# Tuning a minibinder against a bacterial DUF302 protein

The surface this binder covers on its target, a bacterial DUF302 domain-containing protein, includes a helix rich in charged residues, neighbouring strands, a loop and part of a second helix. The binder, 84 residues long, meets it mainly with its third and fourth helices.

Target sequence: MFITVRSRKPIGEVRQRFEDASAARKFGVQGIHNVTATLQGKGLVFDRKLYIYEICNPGYAKKVLDANIRISTALPCRVSIYVDGDDVVLETLKPTMLLPMFNEPALEGTANEVETAITAIMQEAAK

Starting binder: GLSEEERREAFEELEELLRELFEEVDPDALDFMEDVLRAAEESPEGLREALRRLMVYAEENLTPEEAQKFDQRLYEFKRKYGLI

A model of the two together, with the target as the first chain:
Amino acid sequence: MFITVRSRKPIGEVRQRFEDASAARKFGVQGIHNVTATLQGKGLVFDRKLYIYEICNPGYAKKVLDANIRISTALPCRVSIYVDGDDVVLETLKPTMLLPMFNEPALEGTANEVETAITAIMQEAAK
Amino acid sequence: GLSEEERREAFEELEELLRELFEEVDPDALDFMEDVLRAAEESPEGLREALRRLMVYAEENLTPEEAQKFDQRLYEFKRKYGLI
């Protein structure tokens, strides 16, 4: 399912803390998608704030890709940060729910490590 | 982290980026800009605090289109100095 963390801090602070926590844990930010700006730039009505962050730890990425190149279809890790009422929500698919779809039981430990790291990043961002 | 020389260079680039941005987007934010630059100059932790304040400012004061341009410029700065 999902890892979901909520914060009452402003989304700008949550975003910056997320970037800092990601870098501290060796998850480089490879991309930031301002979905609101993109949709509005196409003339669509979309009034909520939504960012999609792409983050990657090269060591974990290489390990899973060495085992099964098809896992590239699920990389990089994507974390959504969006406003929901008075809250800012950080949300991502659980690596431990996603990786088994590739039938690589030897990666169960790696999936747990990635999930633990991403959870810690998201919790630190929300503080 | 950044060496002392790298941090000084980063501060100078941040100052230039903020002056360009505030002139384009919100020229009346001089007091905010001065506070941010002072924090960034004081220490590596001050630089992180400055970045947090800038992100809050952008989300609260810019249109989504303006915020997207600001984010791109700031992302490039952060990448250059290993801050992201």

Every structure and outcome here is computed, with no assay behind it. Each mutant changes the binder and is compared with the baseline, the best design so far.

## D71N

Would D71N be predicted to outcompete the baseline?

Result: No, plausibly it would lose. Asp71, on the binder's helix 4, forms a salt bridge with target Arg15. Asparagine is similar in size but neutral, and only grazes target Arg15 and Tyr51, so the charge seems to matter.

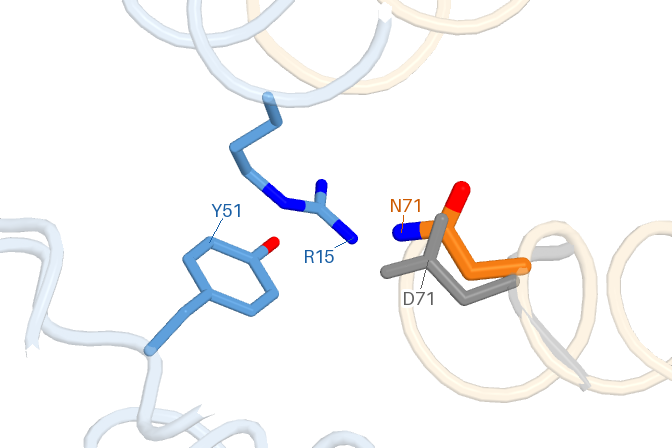
D71N beside target Arg15 and Tyr51, with the old side chain gray, the new one orange and target residues blue. Only one of the repeated predictions is pictured each time, with dashes for its possible hydrogen bonds; only those that persist from model to model count as bonds in the text.

## Y75F and Y81F

Might this mutant be expected to bind more poorly?

Result: No; binding should be similar. On helix 4, binder Tyr75 hydrogen-bonds to the backbone of target Val29 and rests against Ile32. Phenylalanine loses that bond but packs against both residues, which may compensate. Binder position 81 makes no steady contact either way.

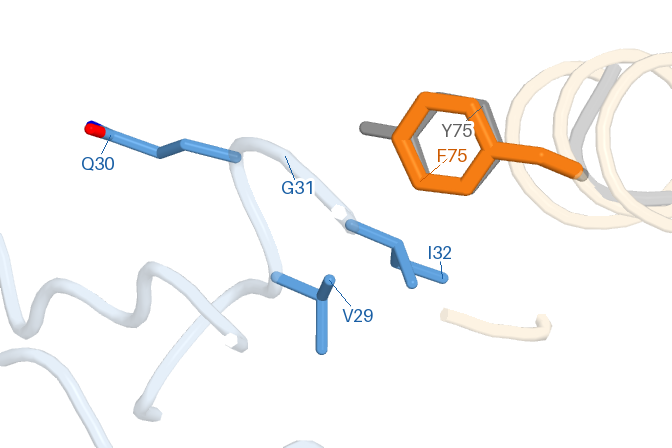
Y75F beside target Val29, Gln30, Gly31 and Ile32.

## E59A and P64A

Is predicted binding worse or better with E59A and P64A?

Result: Worse. Glu59, on binder helix 3, forms salt bridges with target Arg15 and Lys49, hydrogen-bonds to Tyr51 and packs against Ile11 and Tyr51. Alanine keeps only a backbone hydrogen bond to Lys49. On helix 4, Ala64 touches target Thr36 and Ala37 as proline did. Suspicion falls on E59A, though this pair cannot isolate it.

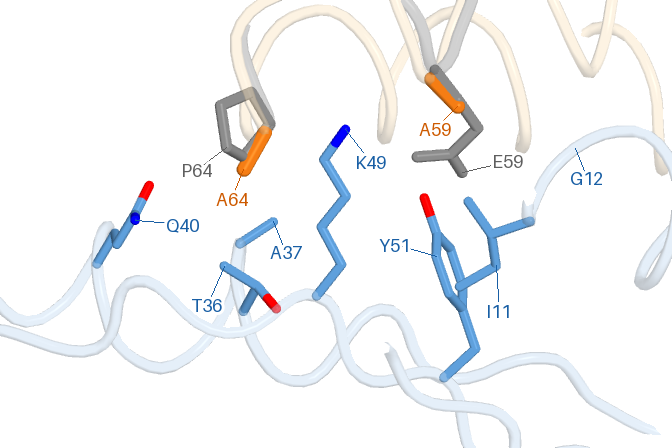
E59A and P64A with target Ile11, Thr36, Ala37, Lys49 and Tyr51.

## Q68S and I84L

Do Q68S and I84L raise predicted binding?

Result: They don't; they lower it. Gln68, on binder helix 4, lies against target Asn34 and Ala37, while the shorter serine reaches only Asn34. At the binder's tail, Leu84 keeps isoleucine's contacts with target Glu19 and Val29. Either reduced reach or altered shape could be responsible.

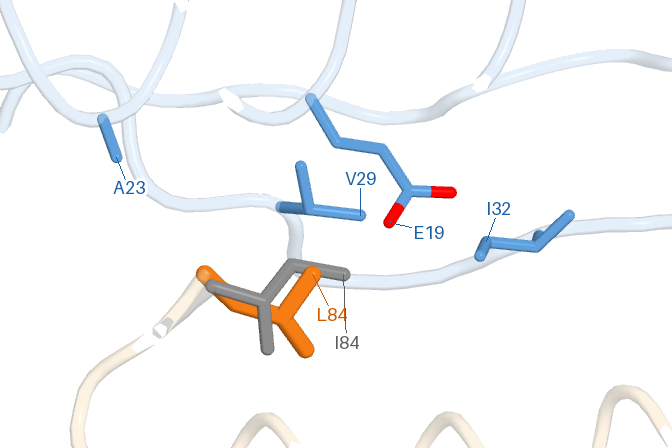
I84L near target Glu19, Ala23, Val29 and Ile32.

## Q68E

Does the Q68E mutant retain less predicted affinity than the baseline?

Result: No, it retains about the same. Glutamate keeps the contact with target Ala37 and gives up Asn34. It matches glutamine's length, and its charge appears tolerated here.

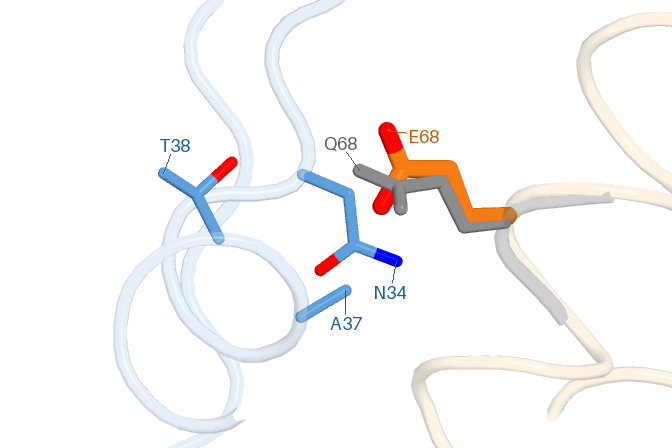
Q68E beside target Asn34, Ala37 and Thr38.

## K78I

Would K78I be expected to beat the baseline?

Result: No, plausibly it would lose by a wide margin. Lys78, on binder helix 4, hydrogen-bonds to target Gln16 and pairs with Glu19. Isoleucine can do neither, and the mutant has no reliably predicted pose. This polar patch apparently needs a polar partner.

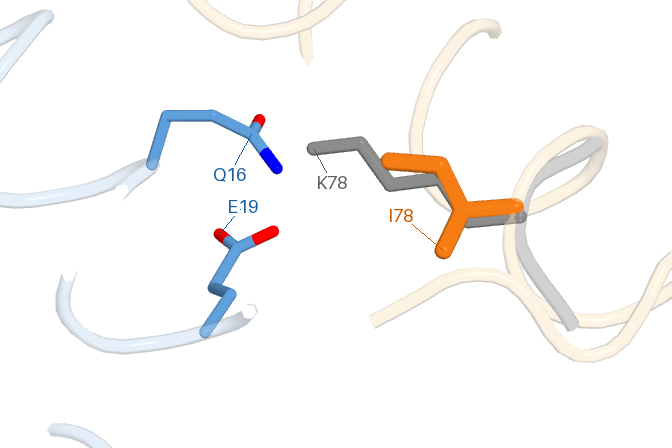
K78I laid onto the baseline's pose, beside target Gln16 and Glu19.

## L51K and E59D

Might L51K with E59D be expected to weaken binding?

Result: Yes, poorer binding is expected. On helix 3, binder Lys51 keeps leucine's contact with target Gln16 and adds salt bridges to Glu19 and Asp20. The shorter Asp59 holds target Arg15 and Tyr51 and gains a hydrogen bond to the Gly12 backbone, but loses the Lys49 salt bridge. Neighbouring contacts shift too, and neither change can be singled out. Extra salt bridges do not guarantee a gain.

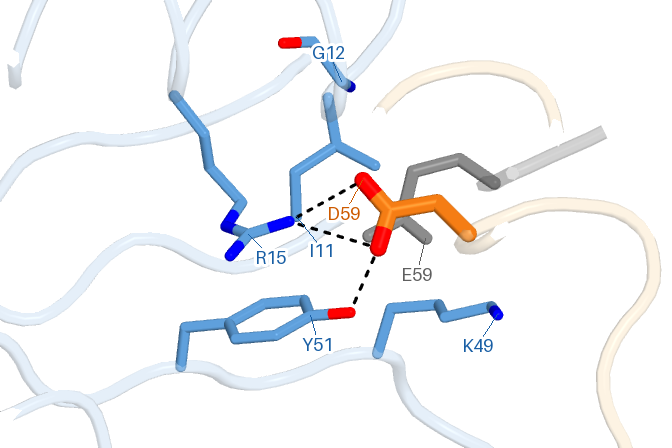
E59D among target Ile11, Gly12, Arg15, Lys49 and Tyr51.

## R52Y

Is modelled binding worse or better with R52Y?

Result: Worse. Arg52, on binder helix 3, packs against target Gln16 and Arg17, despite sharing the latter's charge. Tyrosine removes that repulsion, keeps Gln16 and hydrogen-bonds to Glu13, but binder Leu51 loses its contact with target Gln16. The rigid ring may disturb the local fit.

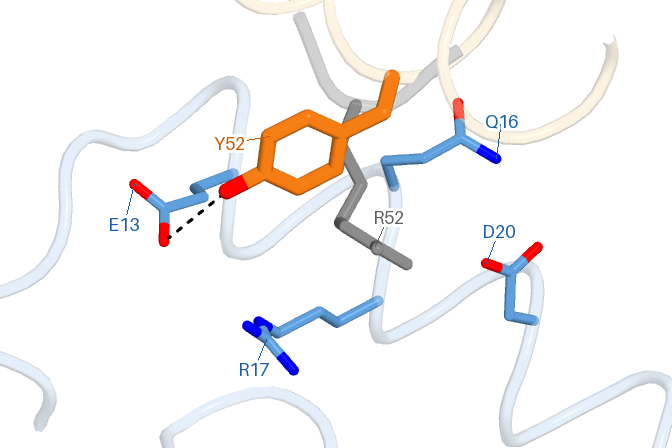
R52Y beside target Glu13, Gln16, Arg17 and Asp20.

## V56A

Does V56A raise predicted binding?

Result: It doesn't; it lowers it sharply. Val56, on binder helix 3, sits against target Pro10, Gly12 and Glu13. With alanine, the binder cannot be placed with confidence. Glycine has no side chain, so valine probably supplies the bulk needed to fill the space above it.

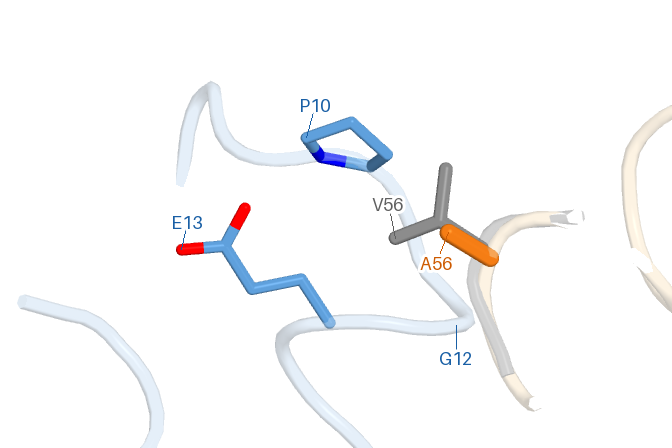
V56A beside target Pro10, Gly12 and Glu13.

## A67M

Does the A67M mutant retain less predicted affinity than the baseline?

Result: No, it holds more, and A67M is carried into the new baseline. On binder helix 4, Ala67 only brushes target Asn34, whereas methionine also comes within reach of Arg15 and Tyr51. The flexible side chain may fill spare room, but such light contacts do not fully explain the gain.

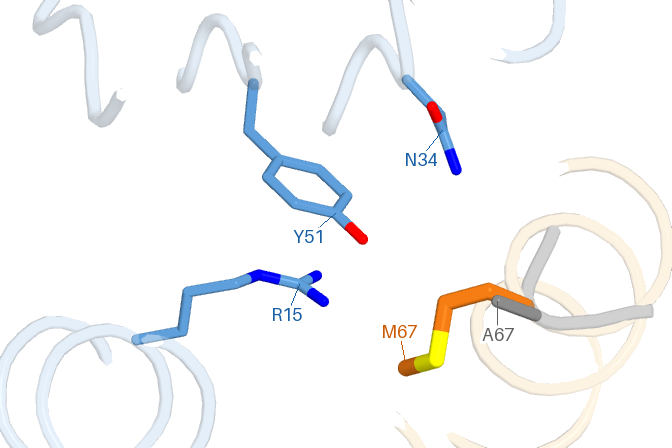
A67M near target Arg15, Asn34 and Tyr51.

## P64A

Would P64A alone be predicted to outcompete the baseline?

Result: Plausibly not; they look evenly matched. Alanine preserves the packing against target Thr36 and Ala37, so proline's ring seems dispensable. This points further to E59A in the earlier pair, although the baseline has since changed.

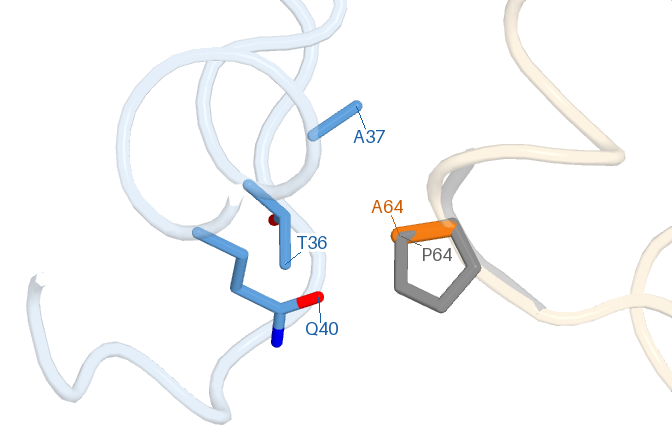
P64A beside target Thr36, Ala37 and Gln40.

## E59L

Might the E59L mutant be expected to bind more poorly?

Result: Yes, much poorer binding is expected. Leucine keeps the packing against target Ile11, Gly12 and Tyr51 and the backbone bond to Lys49. It loses both salt bridges and the Tyr51 hydrogen bond, suggesting that packing cannot replace an acid between two positive charges.

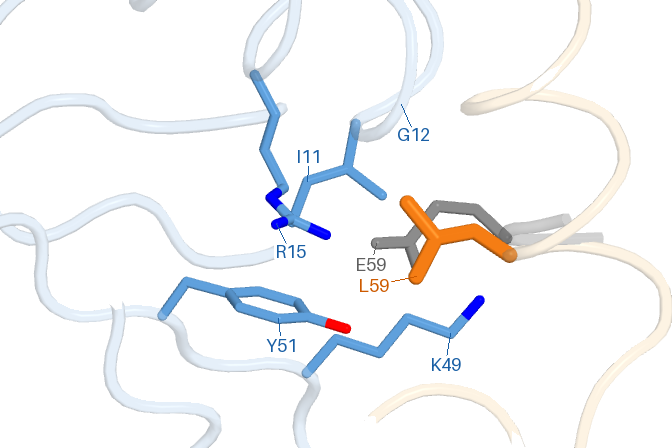
E59L among target Ile11, Gly12, Arg15, Lys49 and Tyr51.

## Q68M

Is predicted binding worse or better with Q68M?

Result: Neither; it is essentially unchanged. Methionine covers target Asn34 and Ala37 as glutamine does. Taken with the glutamate result, this suggests the position is relaxed about polarity, at least for side chains of similar length.

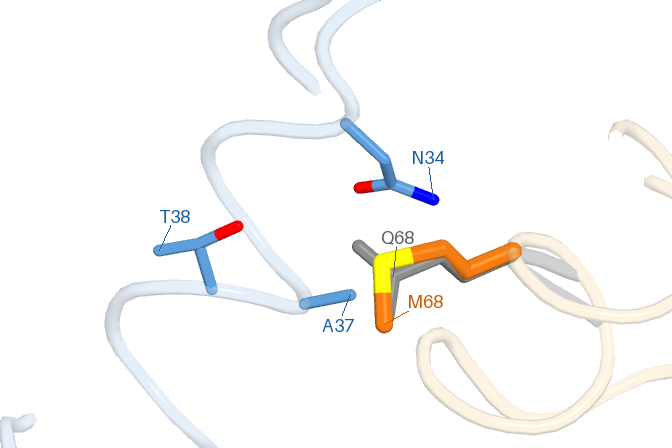
Q68M beside target Asn34, Ala37 and Thr38.

## E59Y

Does E59Y raise computed binding?

Result: It doesn't; it lowers it greatly. Tyrosine leans on target Ile11 and Lys49 but makes none of glutamate's salt bridges or hydrogen bonds. Binder Gln68 gains a hydrogen bond to target Thr38, apparently too little to offset the missing charge.

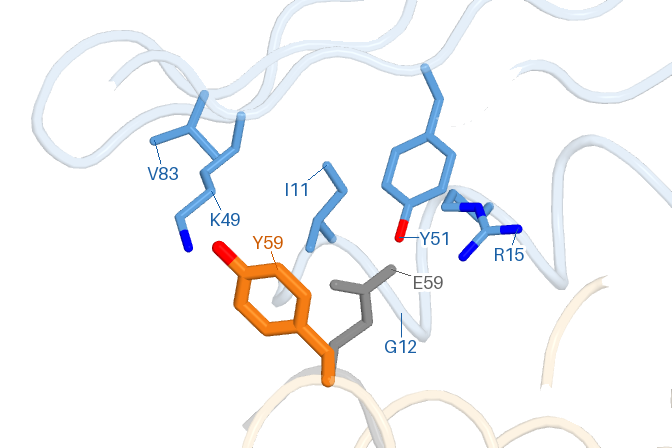
E59Y near target Ile11, Arg15, Lys49 and Tyr51.

## E59D and L62A

Does this mutant retain less predicted affinity than the baseline?

Result: No, it retains about the same. This time Asp59 keeps the salt bridge to target Lys49 and loses Arg15 and Tyr51. Binder position 62, in a loop, has no steady contact before or after. Elsewhere, binder Arg52 pairs with target Asp20, and binder Gln68 bonds to target Thr38. Keeping an acid may limit the cost, though these new contacts could also compensate.

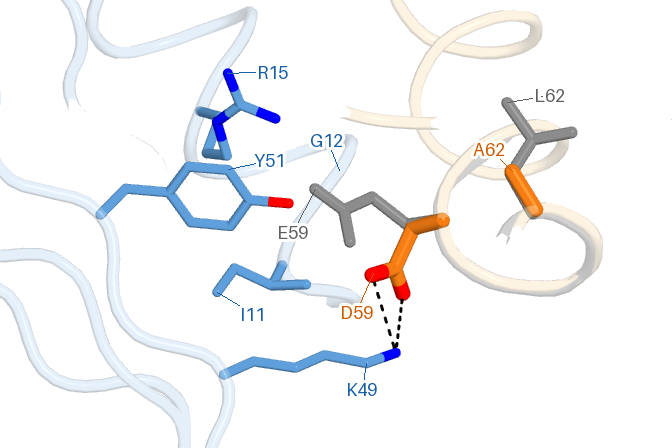
E59D and L62A, with target Ile11, Gly12, Arg15, Lys49 and Tyr51.

## E59L and I84A

Would E59L with I84A be expected to beat the baseline?

Result: No, plausibly it would lose heavily. No trustworthy pose emerges. Leucine again removes the acid facing target Arg15 and Lys49, while alanine trims the tail residue that touched target Glu19 and Val29. E59L alone was already very costly, so the share of I84A is unknown.

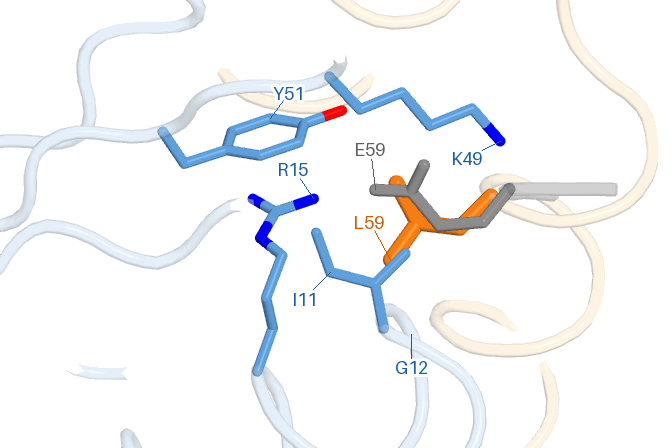
E59L beside target Ile11, Gly12, Arg15, Lys49 and Tyr51.

## A10M and V25I

Might A10M with V25I be expected to weaken binding?

Result: No; this mutant should bind better, and both changes are kept. They lie on binder helix 1, with no steady target contact before or after. Elsewhere, binder Ile84 gains a backbone-to-backbone hydrogen bond with target Val29, binder Arg52 reaches target Glu13, and binder Val56 leaves target Pro10. The larger side chains may adjust the binder's own packing, but that is an inference, and neither earns the credit alone.

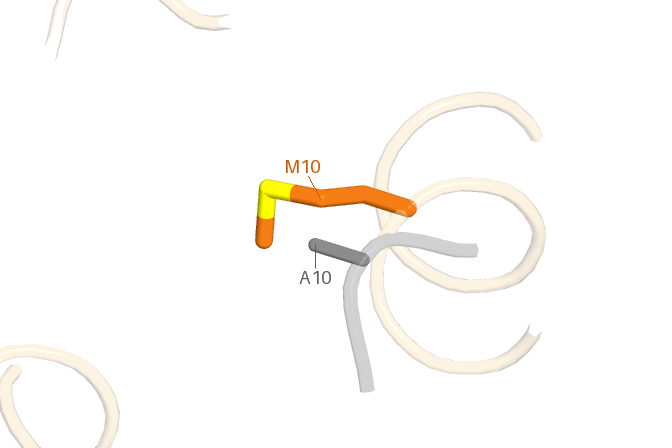
A10M, with no target residue close enough to be drawn.

## What this target wants

The best design combines A10M, V25I and A67M. It is predicted to bind far better than the start, with a confidently modelled interface.

Final binder: GLSEEERREMFEELEELLRELFEEIDPDALDFMEDVLRAAEESPEGLREALRRLMVYAEENLTPEEMQKFDQRLYEFKRKYGLI

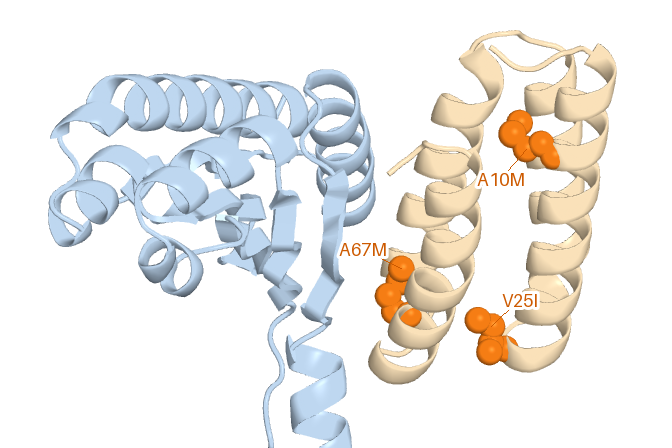
The final complex, with the target pale blue, the binder pale orange and side chains that differ from the start as orange spheres.

The predictions favor matched charges at three binder positions: an acid at 59, with glutamate reaching both target Arg15 and Lys49; aspartate at 71, also facing Arg15; and lysine at 78 for target Gln16 and Glu19. They also favor valine's bulk at binder position 56, over target Gly12, and arginine over tyrosine at 52.

Other binder positions look more forgiving: proline or alanine at 64, glutamine, glutamate or methionine at 68, and either tyrosine or phenylalanine at 75. The predicted gains come from larger hydrophobic residues at the interface's edge (67) and away from it (10 and 25 together). Avoid neutralizing the three key charges or shrinking Val56, and do not assume that an added salt bridge will help.